How does a small helical protein grip a surface that is partly oily and partly charged? This site, on an Arc family DNA-binding protein from Alphaproteobacteria, is mostly helical and mixes leucines, isoleucines and methionines with acidic and basic side chains. A partner has to cover the former without stranding the latter away from water.

The target sequence is: MTNDDLVQFKLLLPAALKLRVEAEANANRRSLSKEIVAVLEEKFPEPFTDDRLAALALEAAVALTKMANDTTRDQDERDIAVITLEKLRDDIRSGRTPAAAMRAYIESIQMKTSPQG

The starting design, a 93-residue minibinder, is: MRRRDDSAEEILRIIRRLLKVNKKLFKEFEDDGAEELKEIAREFDELDEEFERMKDPSLEELESVLDVFLTFFLVAIVIFVRAARRRARRRRS

Predicted structure:
Amino acid sequence: MTNDDLVQFKLLLPAALKLRVEAEANANRRSLSKEIVAVLEEKFPEPFTDDRLAALALEAAVALTKMANDTTRDQDERDIAVITLEKLRDDIRSGRTPAAAMRAYIESIQMKTSPQG
Amino acid sequence: MRRRDDSAEEILRIIRRLLKVNKKLFKEFEDDGAEELKEIAREFDELDEEFERMKDPSLEELESVLDVFLTFFLVAIVIFVRAARRRARRRRS
Repeated sequence: MTNDDLVQFKLLLPAALKLRVEAEANANRRSLSKEIVAVLEEKFPEPFTDDRLAALALEAAVALTKMANDTTRDQDERDIAVITLEKLRDDIRSGRTPAAAMRAYIESIQMKTSPQG
Repeated sequence: MRRRDDSAEEILRIIRRLLKVNKKLFKEFEDDGAEELKEIAREFDELDEEFERMKDPSLEELESVLDVFLTFFLVAIVIFVRAARRRARRRRS
């Protein structure tokens, strides 16, 4: 453990569970403590970084603006691009969920199209 | 329809237009689309089916549905742009 922010607390485990976690830790070539931390990190992942989310939002905004101004597209396409752009701007200004939802959905799609391994 | 609030009817019209636009966008890239575009198109179809099964949705429910569909559209736009950039780079080389 090399993290400066490590905290210590006492954890009691059922004996059978400890054995199963130890077996998985050995299969993964890491300590019991590292295995437990890895499982907890899967359950409570760190949020997506603000920089990547800002880049995705900017990319979407540029594309929507081009779509809204593209005279080769029909009016429905242009109107929907405007409505979507307004939603994106409103959500960014309020700090609301659409950024988190975009992150969660992109990650979900990538997992479905990239089978285990 | 006259028994519904005008805001609910406006949201319904936007959802219908968004569904049409989204299907047109995915058809535009059908032959050259990335696997991500195919998956998001399938997810969008599933959401459309769930929406069609809703009976007399409230204004709050319609607002939630619209928010979900717009979020899916945002993701599709990002994926679409990235696929188009990859094709443009291949043609230049």

All structures and outcomes here come from computational predictions of the interface, and none is measured. Each candidate makes one substitution in the parent, the best binder so far.

Q: Arg17, in the binder's first helix, forms salt bridges with target Asp76 and Asp79 and rests against Ile80. Is the R17K variant predicted to gain or lose affinity?

A: Neither; predicted affinity is about the same, and the parent stays. Lysine keeps both salt bridges and still meets Ile80, suggesting that either long, positive side chain can serve this acidic patch.

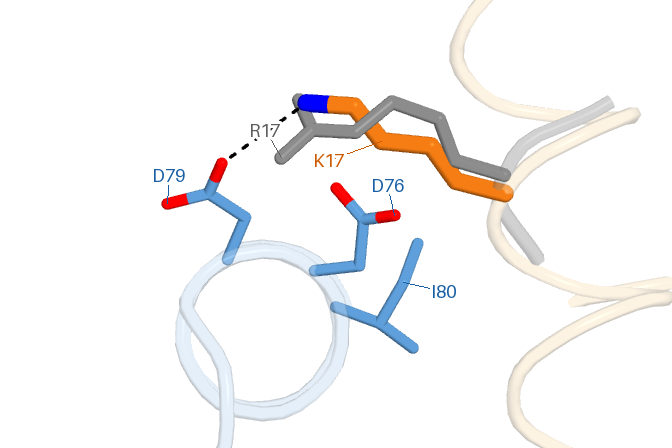
R17K beside target Asp76, Asp79 and Ile80, with the old side chain in gray, the new one in orange and target residues in blue. The close-ups each come from a single predicted structure, whose polar contacts are dashed; the text follows the consensus of the predictions, so the two can differ.

Q: Phe73, in the binder's third helix, nestles among target Leu64, Met67, Ile80 and Thr84. If F73Y were made, would modelled binding suffer?

A: No, it is expected to hold steady, and the parent is unchanged. Tyrosine loses Met67 but keeps the other neighbours, probably because it has the same six-membered ring.

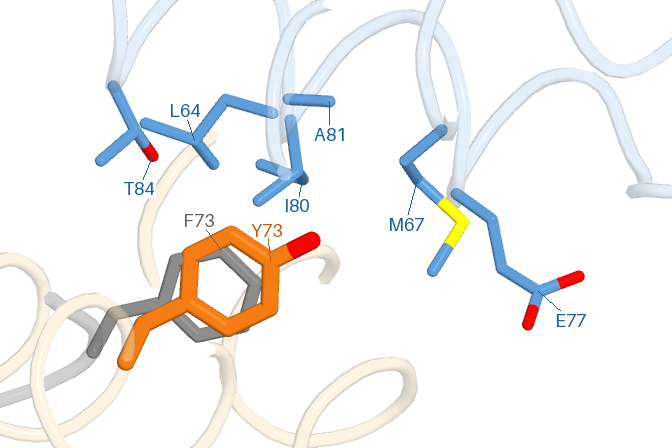
F73Y with target Leu64, Met67, Ile80 and Thr84.

Q: Next door, binder Leu74 lies against target Thr84, Leu88 and Met102. What is the expected binding outcome of L74R relative to the parent?

A: Binding is likely impaired, so leucine stays. Arginine still reaches Thr84 and Leu88 and forms a salt bridge with target Asp91, but loses Met102. The new charge pair apparently cannot repay the cost of putting a polar group into oily surroundings.

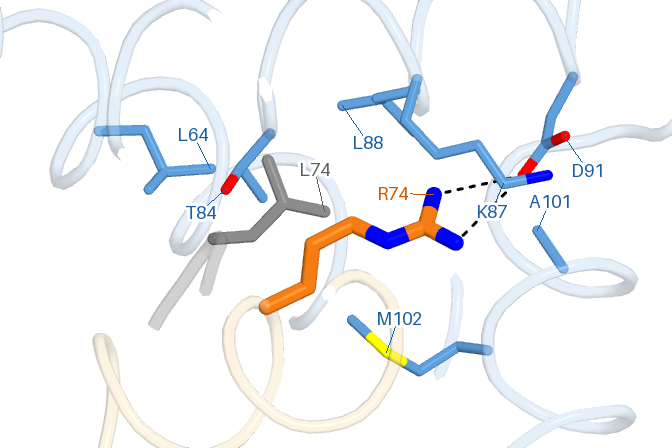
L74R with target Thr84, Leu88, Asp91 and Met102.

Q: Asp67, earlier in the binder's third helix, forms a salt bridge with target Lys87. Does D67F raise or lower predicted affinity?

A: It lowers it sharply, and the candidate is dropped. The variant cannot be placed reliably on the target, so its contacts are unknown. A plausible reason is that a bulky, uncharged ring leaves the lysine without its acidic partner.

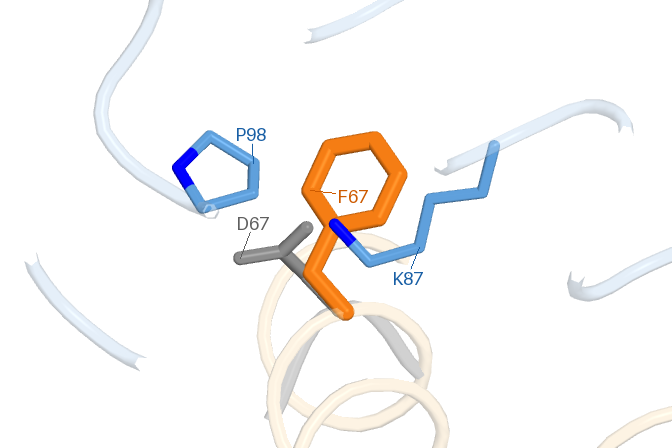
D67F laid onto the parent's pose, with target Lys87 and Pro98.

Q: Glu43, in the binder's second helix, leans on target Lys112 and forms a salt bridge with it. Would E43R harm binding in the prediction?

A: No, predicted binding improves greatly, and this candidate becomes the parent. The salt bridge goes, as does the contact between binder Arg17 and target Ile80, but Arg43 hydrogen-bonds to the backbone of target Ile109. Arginine is a long hydrogen-bond donor, and it may anchor this end of the target helix better than the original charge pair does.

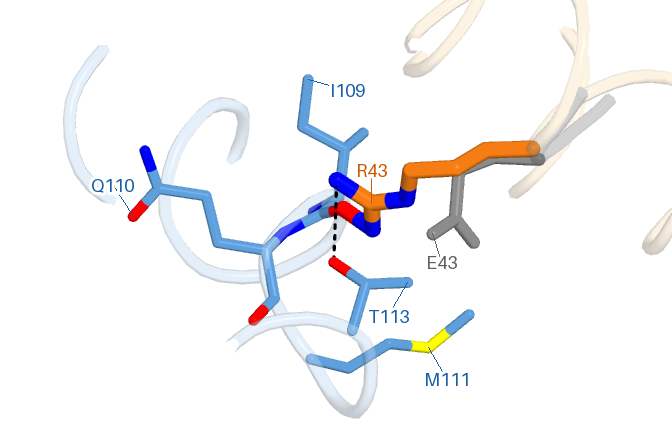
E43R with target Ile109, Gln110, Met111 and Thr113.

Q: Binder Arg85, late in the third helix, pairs its charge with target Glu59. How is R85K expected to compare with the new parent?

A: Binding is likely comparable, and arginine is retained. Lysine preserves the salt bridge, so positive charge seems to be enough here. Elsewhere, binder Arg82 lets go of Glu59 and binder Thr71 picks up target Ile109.

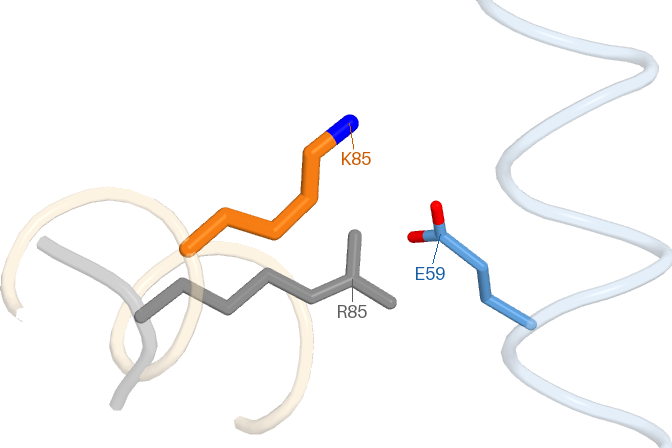
R85K with target Glu59.

Q: In this parent, binder Leu74 touches target Ala60, Thr84, Leu88, Met102 and Tyr105. Is L74Y predicted to gain or lose affinity?

A: It loses predicted affinity and is set aside. Tyrosine meets Thr84, Lys87 and Leu88 and hydrogen-bonds to Asp91 on the target, but gives up Ala60, Met102 and Tyr105. The binder shifts, and its Thr71 and Val75 also leave Tyr105. As with arginine, reaching Asp91 seems a poor trade for the fit of a compact nonpolar side chain.

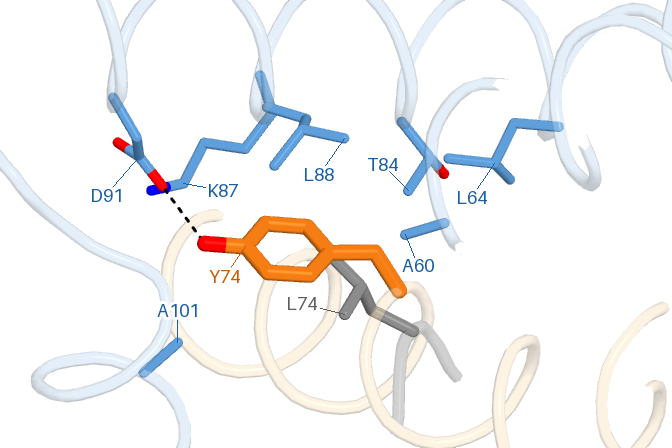
L74Y with target Ala60, Thr84, Lys87, Leu88 and Asp91.

Q: Binder Phe73 still sits among target Leu64, Met67, Ile80 and Thr84. If F73H were made, would computed binding suffer?

A: Yes, it would suffer badly, so phenylalanine stays. Histidine keeps only Ile80 and Thr84. Since tyrosine loses Met67 harmlessly, the likelier causes are the loss of Leu64 and the presence of a smaller, more polar ring in a greasy hollow.

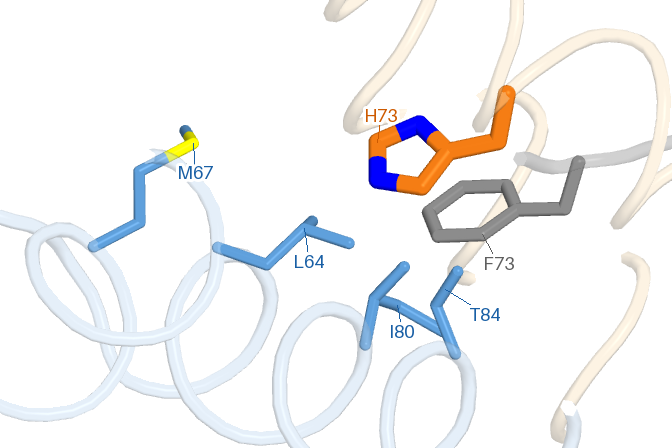
F73H with target Leu64, Met67, Ile80 and Thr84.

Q: Leu70, in the binder's third helix, covers target Ile83, Thr84 and Lys87. What should we expect of L70I relative to the parent?

A: Binding is likely impaired, and the substitution is not kept. Isoleucine touches the same residues, so its own contacts do not explain the result. Nearby, binder Thr71 loses a hydrogen bond to target Lys87 and binder Leu74 leaves target Ala60. Branching close to the backbone may subtly change how the helix sits.

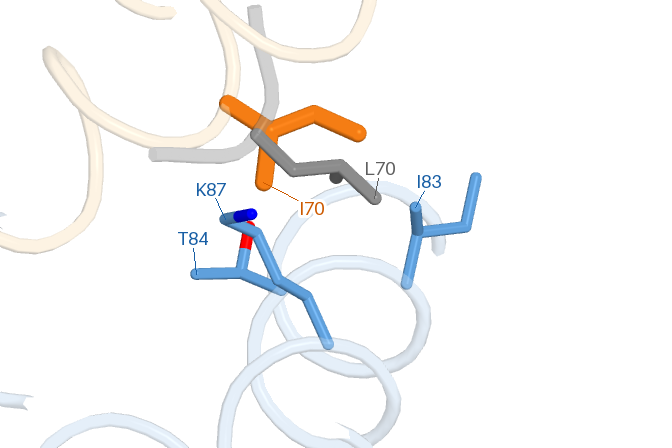
L70I with target Ile83, Thr84 and Lys87.

Q: Binder Arg43 hydrogen-bonds to the backbone of target Ile109. Does the R43G variant gain or lose affinity in the model?

A: It loses modelled affinity, and arginine remains. Glycine has no side chain to offer that bond and only grazes target Thr113; it may also loosen the binder's helix. This suggests that arginine contributes something of its own, beyond displacing the original glutamate.

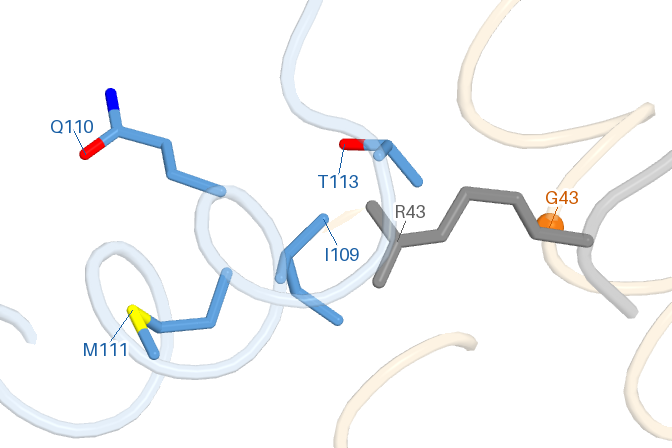
R43G with target Ile109, Gln110, Met111 and Thr113.

Q: Ile77, within the binder's third helix, contacts target Met67 in this parent. Would I77P weaken predicted binding?

A: Yes, severely, and the parent stands. Proline merely brushes target Ala63, while binder Leu70 loses target Thr84 and binder Thr71 loses its hydrogen bond to Lys87. Proline cannot donate the backbone hydrogen bond a helix needs, so it probably distorts the segment carrying much of the interface.

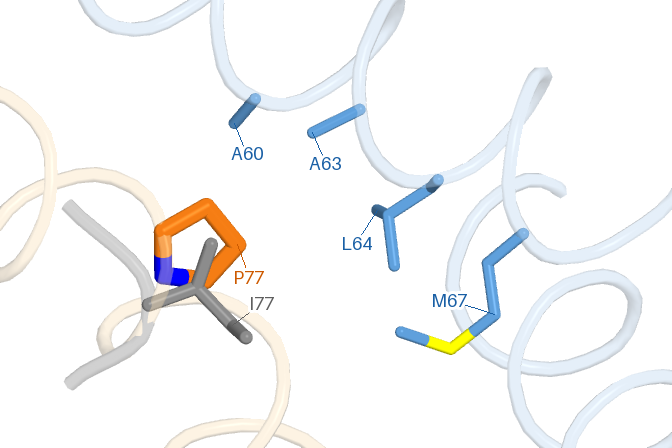
I77P with target Ala60, Ala63, Leu64 and Met67.

Q: Consider again binder Leu70, lying over target Ile83, Thr84 and Lys87. How is L70V expected to bind relative to the parent?

A: Binding is likely weaker, so leucine is kept. The shorter valine no longer reaches Ile83. Isoleucine does reach it and also falls behind, so size is unlikely to be the whole story. Both replacements branch at the first side-chain carbon, a shape that suits helices less well than leucine's.

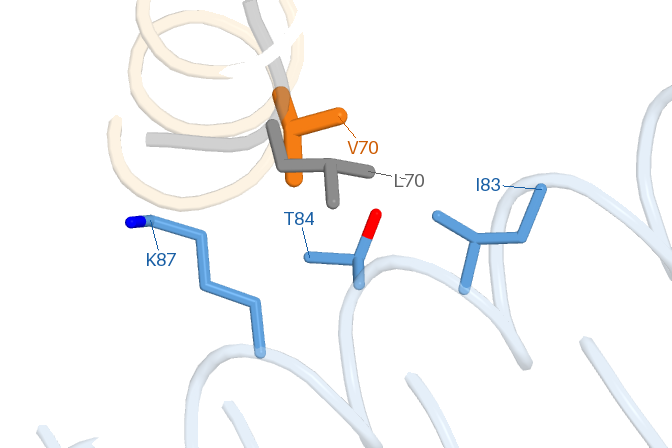
L70V with target Ile83, Thr84 and Lys87.

Q: Leu25, in the binder's first helix, has no consistent contact with the target. Is L25M predicted to gain or lose affinity?

A: It gains predicted affinity and becomes the parent, carrying Arg43 with it. Methionine only skims target Arg73 and Glu77, which hardly explains the gain. Its flexible chain may let the interface settle differently: binder Arg17 regains target Ile80, Arg43 meets target Lys112, and Leu74 trades target Ala60 and Met102 for Lys87.

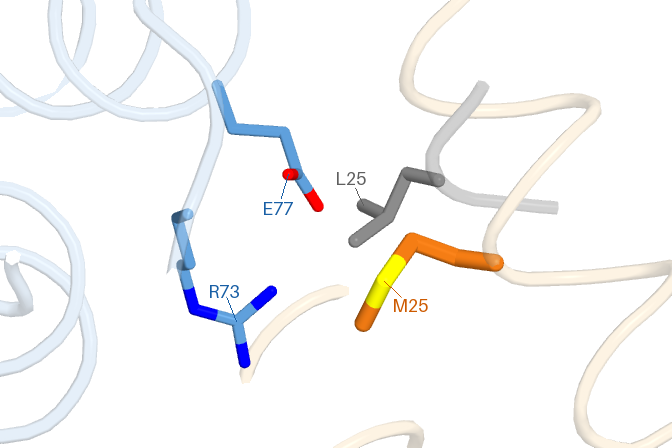
L25M with target Arg73 and Glu77.

Q: Arg82, in the binder's third helix, forms a salt bridge with target Glu59. If R82I were made, would binding be expected to suffer?

A: Yes, predicted binding declines, and the candidate is discarded. Isoleucine exchanges the salt bridge for a nonpolar contact with target Leu56. Losing positive charge near Glu59 may be the cost, although the same bridge disappears harmlessly in R85K, so it is probably not the sole cause.

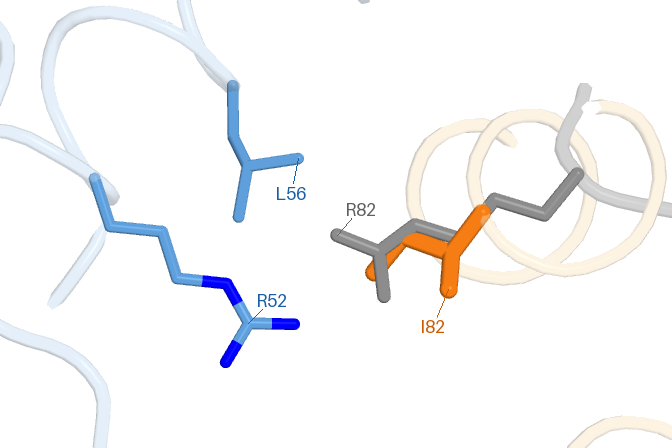
R82I with target Arg52 and Leu56.

Q: Binder Phe73 keeps its place among target Leu64, Met67, Ile80 and Thr84. What is the expected outcome of F73W against this parent?

A: Binding is likely much impaired, and phenylalanine is retained. Tryptophan holds the other neighbours but loses Leu64, as histidine does. Farther away, binder Arg43 loses its hydrogen bond to target Ile109 and its contact with Lys112. The double ring may be too large to seat properly.

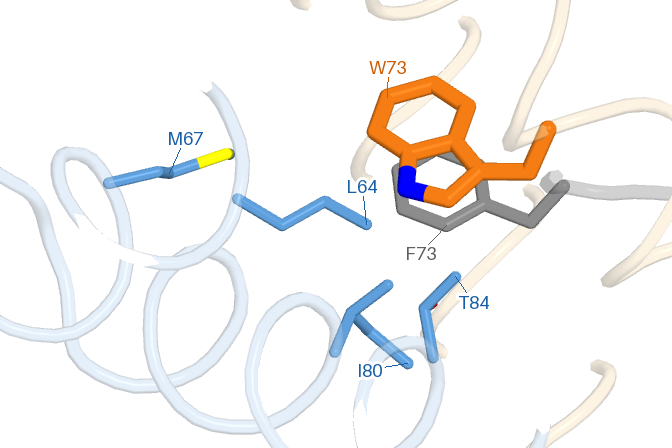
F73W with target Leu64, Met67, Ile80 and Thr84.

Q: Leu18, in the binder's first helix, rests against target Ile80. Does L18H raise or lower computed affinity?

A: It lowers it steeply, so the parent is unchanged. No dependable bound arrangement emerges, leaving no new contacts to inspect. A polar ring is presumably a poor partner for isoleucine, and it could also disturb packing between the binder's own helices.

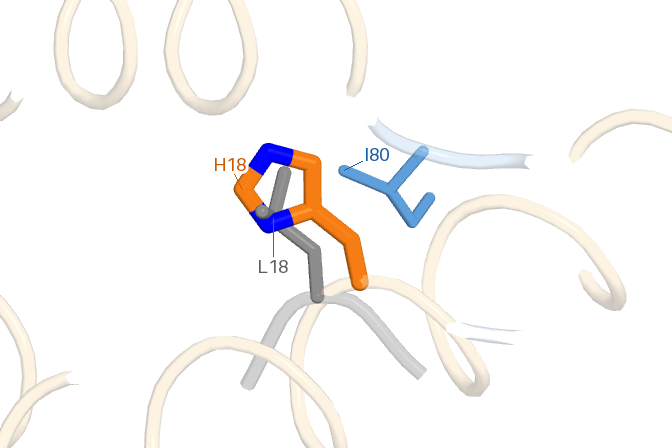
L18H with target Ile80.

Q: Val75, in the binder's third helix, fits against target Tyr105, Ile106 and Ile109. Would V75W hurt modelled binding?

A: Yes, predicted binding falls a long way, and valine stays. Tryptophan reaches target Phe48 and Met102 and keeps both isoleucines, but loses Tyr105. Binder Arg43 also loses its backbone hydrogen bond, and binder Ile77 leaves target Ala60. The extra bulk probably pushes neighbouring contacts out of place.

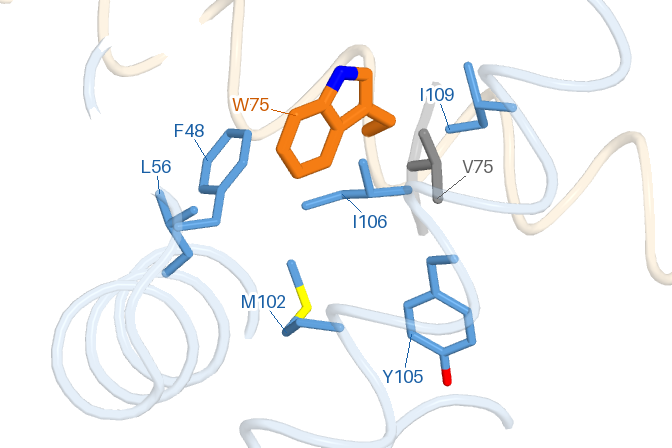
V75W with target Phe48, Met102, Tyr105, Ile106 and Ile109.

The best design overall carries E43R and L25M. It is predicted to bind far better than the starting design, with a confidently modelled interface.

Its sequence is: MRRRDDSAEEILRIIRRLLKVNKKMFKEFEDDGAEELKEIARRFDELDEEFERMKDPSLEELESVLDVFLTFFLVAIVIFVRAARRRARRRRS

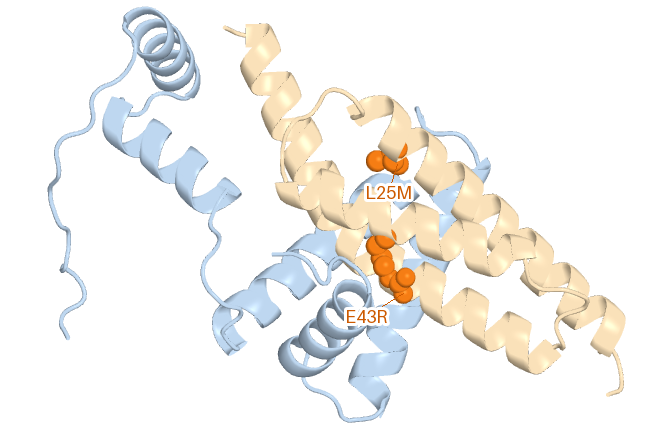
The whole final complex, with the target in pale blue, the binder in pale orange and the side chains that differ from the start as orange spheres.

What does this target want from a binder? The predictions favor a closely fitted nonpolar core, carried mainly by an unbroken third helix. On the binder, that means leucine at 70 and 74, a six-membered aromatic ring at 73 facing target Leu64, compact valine at 75 and isoleucine at 77, supported by Leu18 against target Ile80.

Around that core, they favor positive side chains at 17 for target Asp76 and Asp79 and at 82 and 85 for target Glu59, with an acid at 67 for target Lys87. Arginine at 43, reaching the backbone of target Ile109, brings the largest predicted gain, and methionine at 25 helps for less obvious reasons. The predictions argue against histidine at 18 or 73, tryptophan at 73 or 75, isoleucine or valine at 70, proline within the third helix, and giving up nonpolar fit at 74 to reach a polar partner.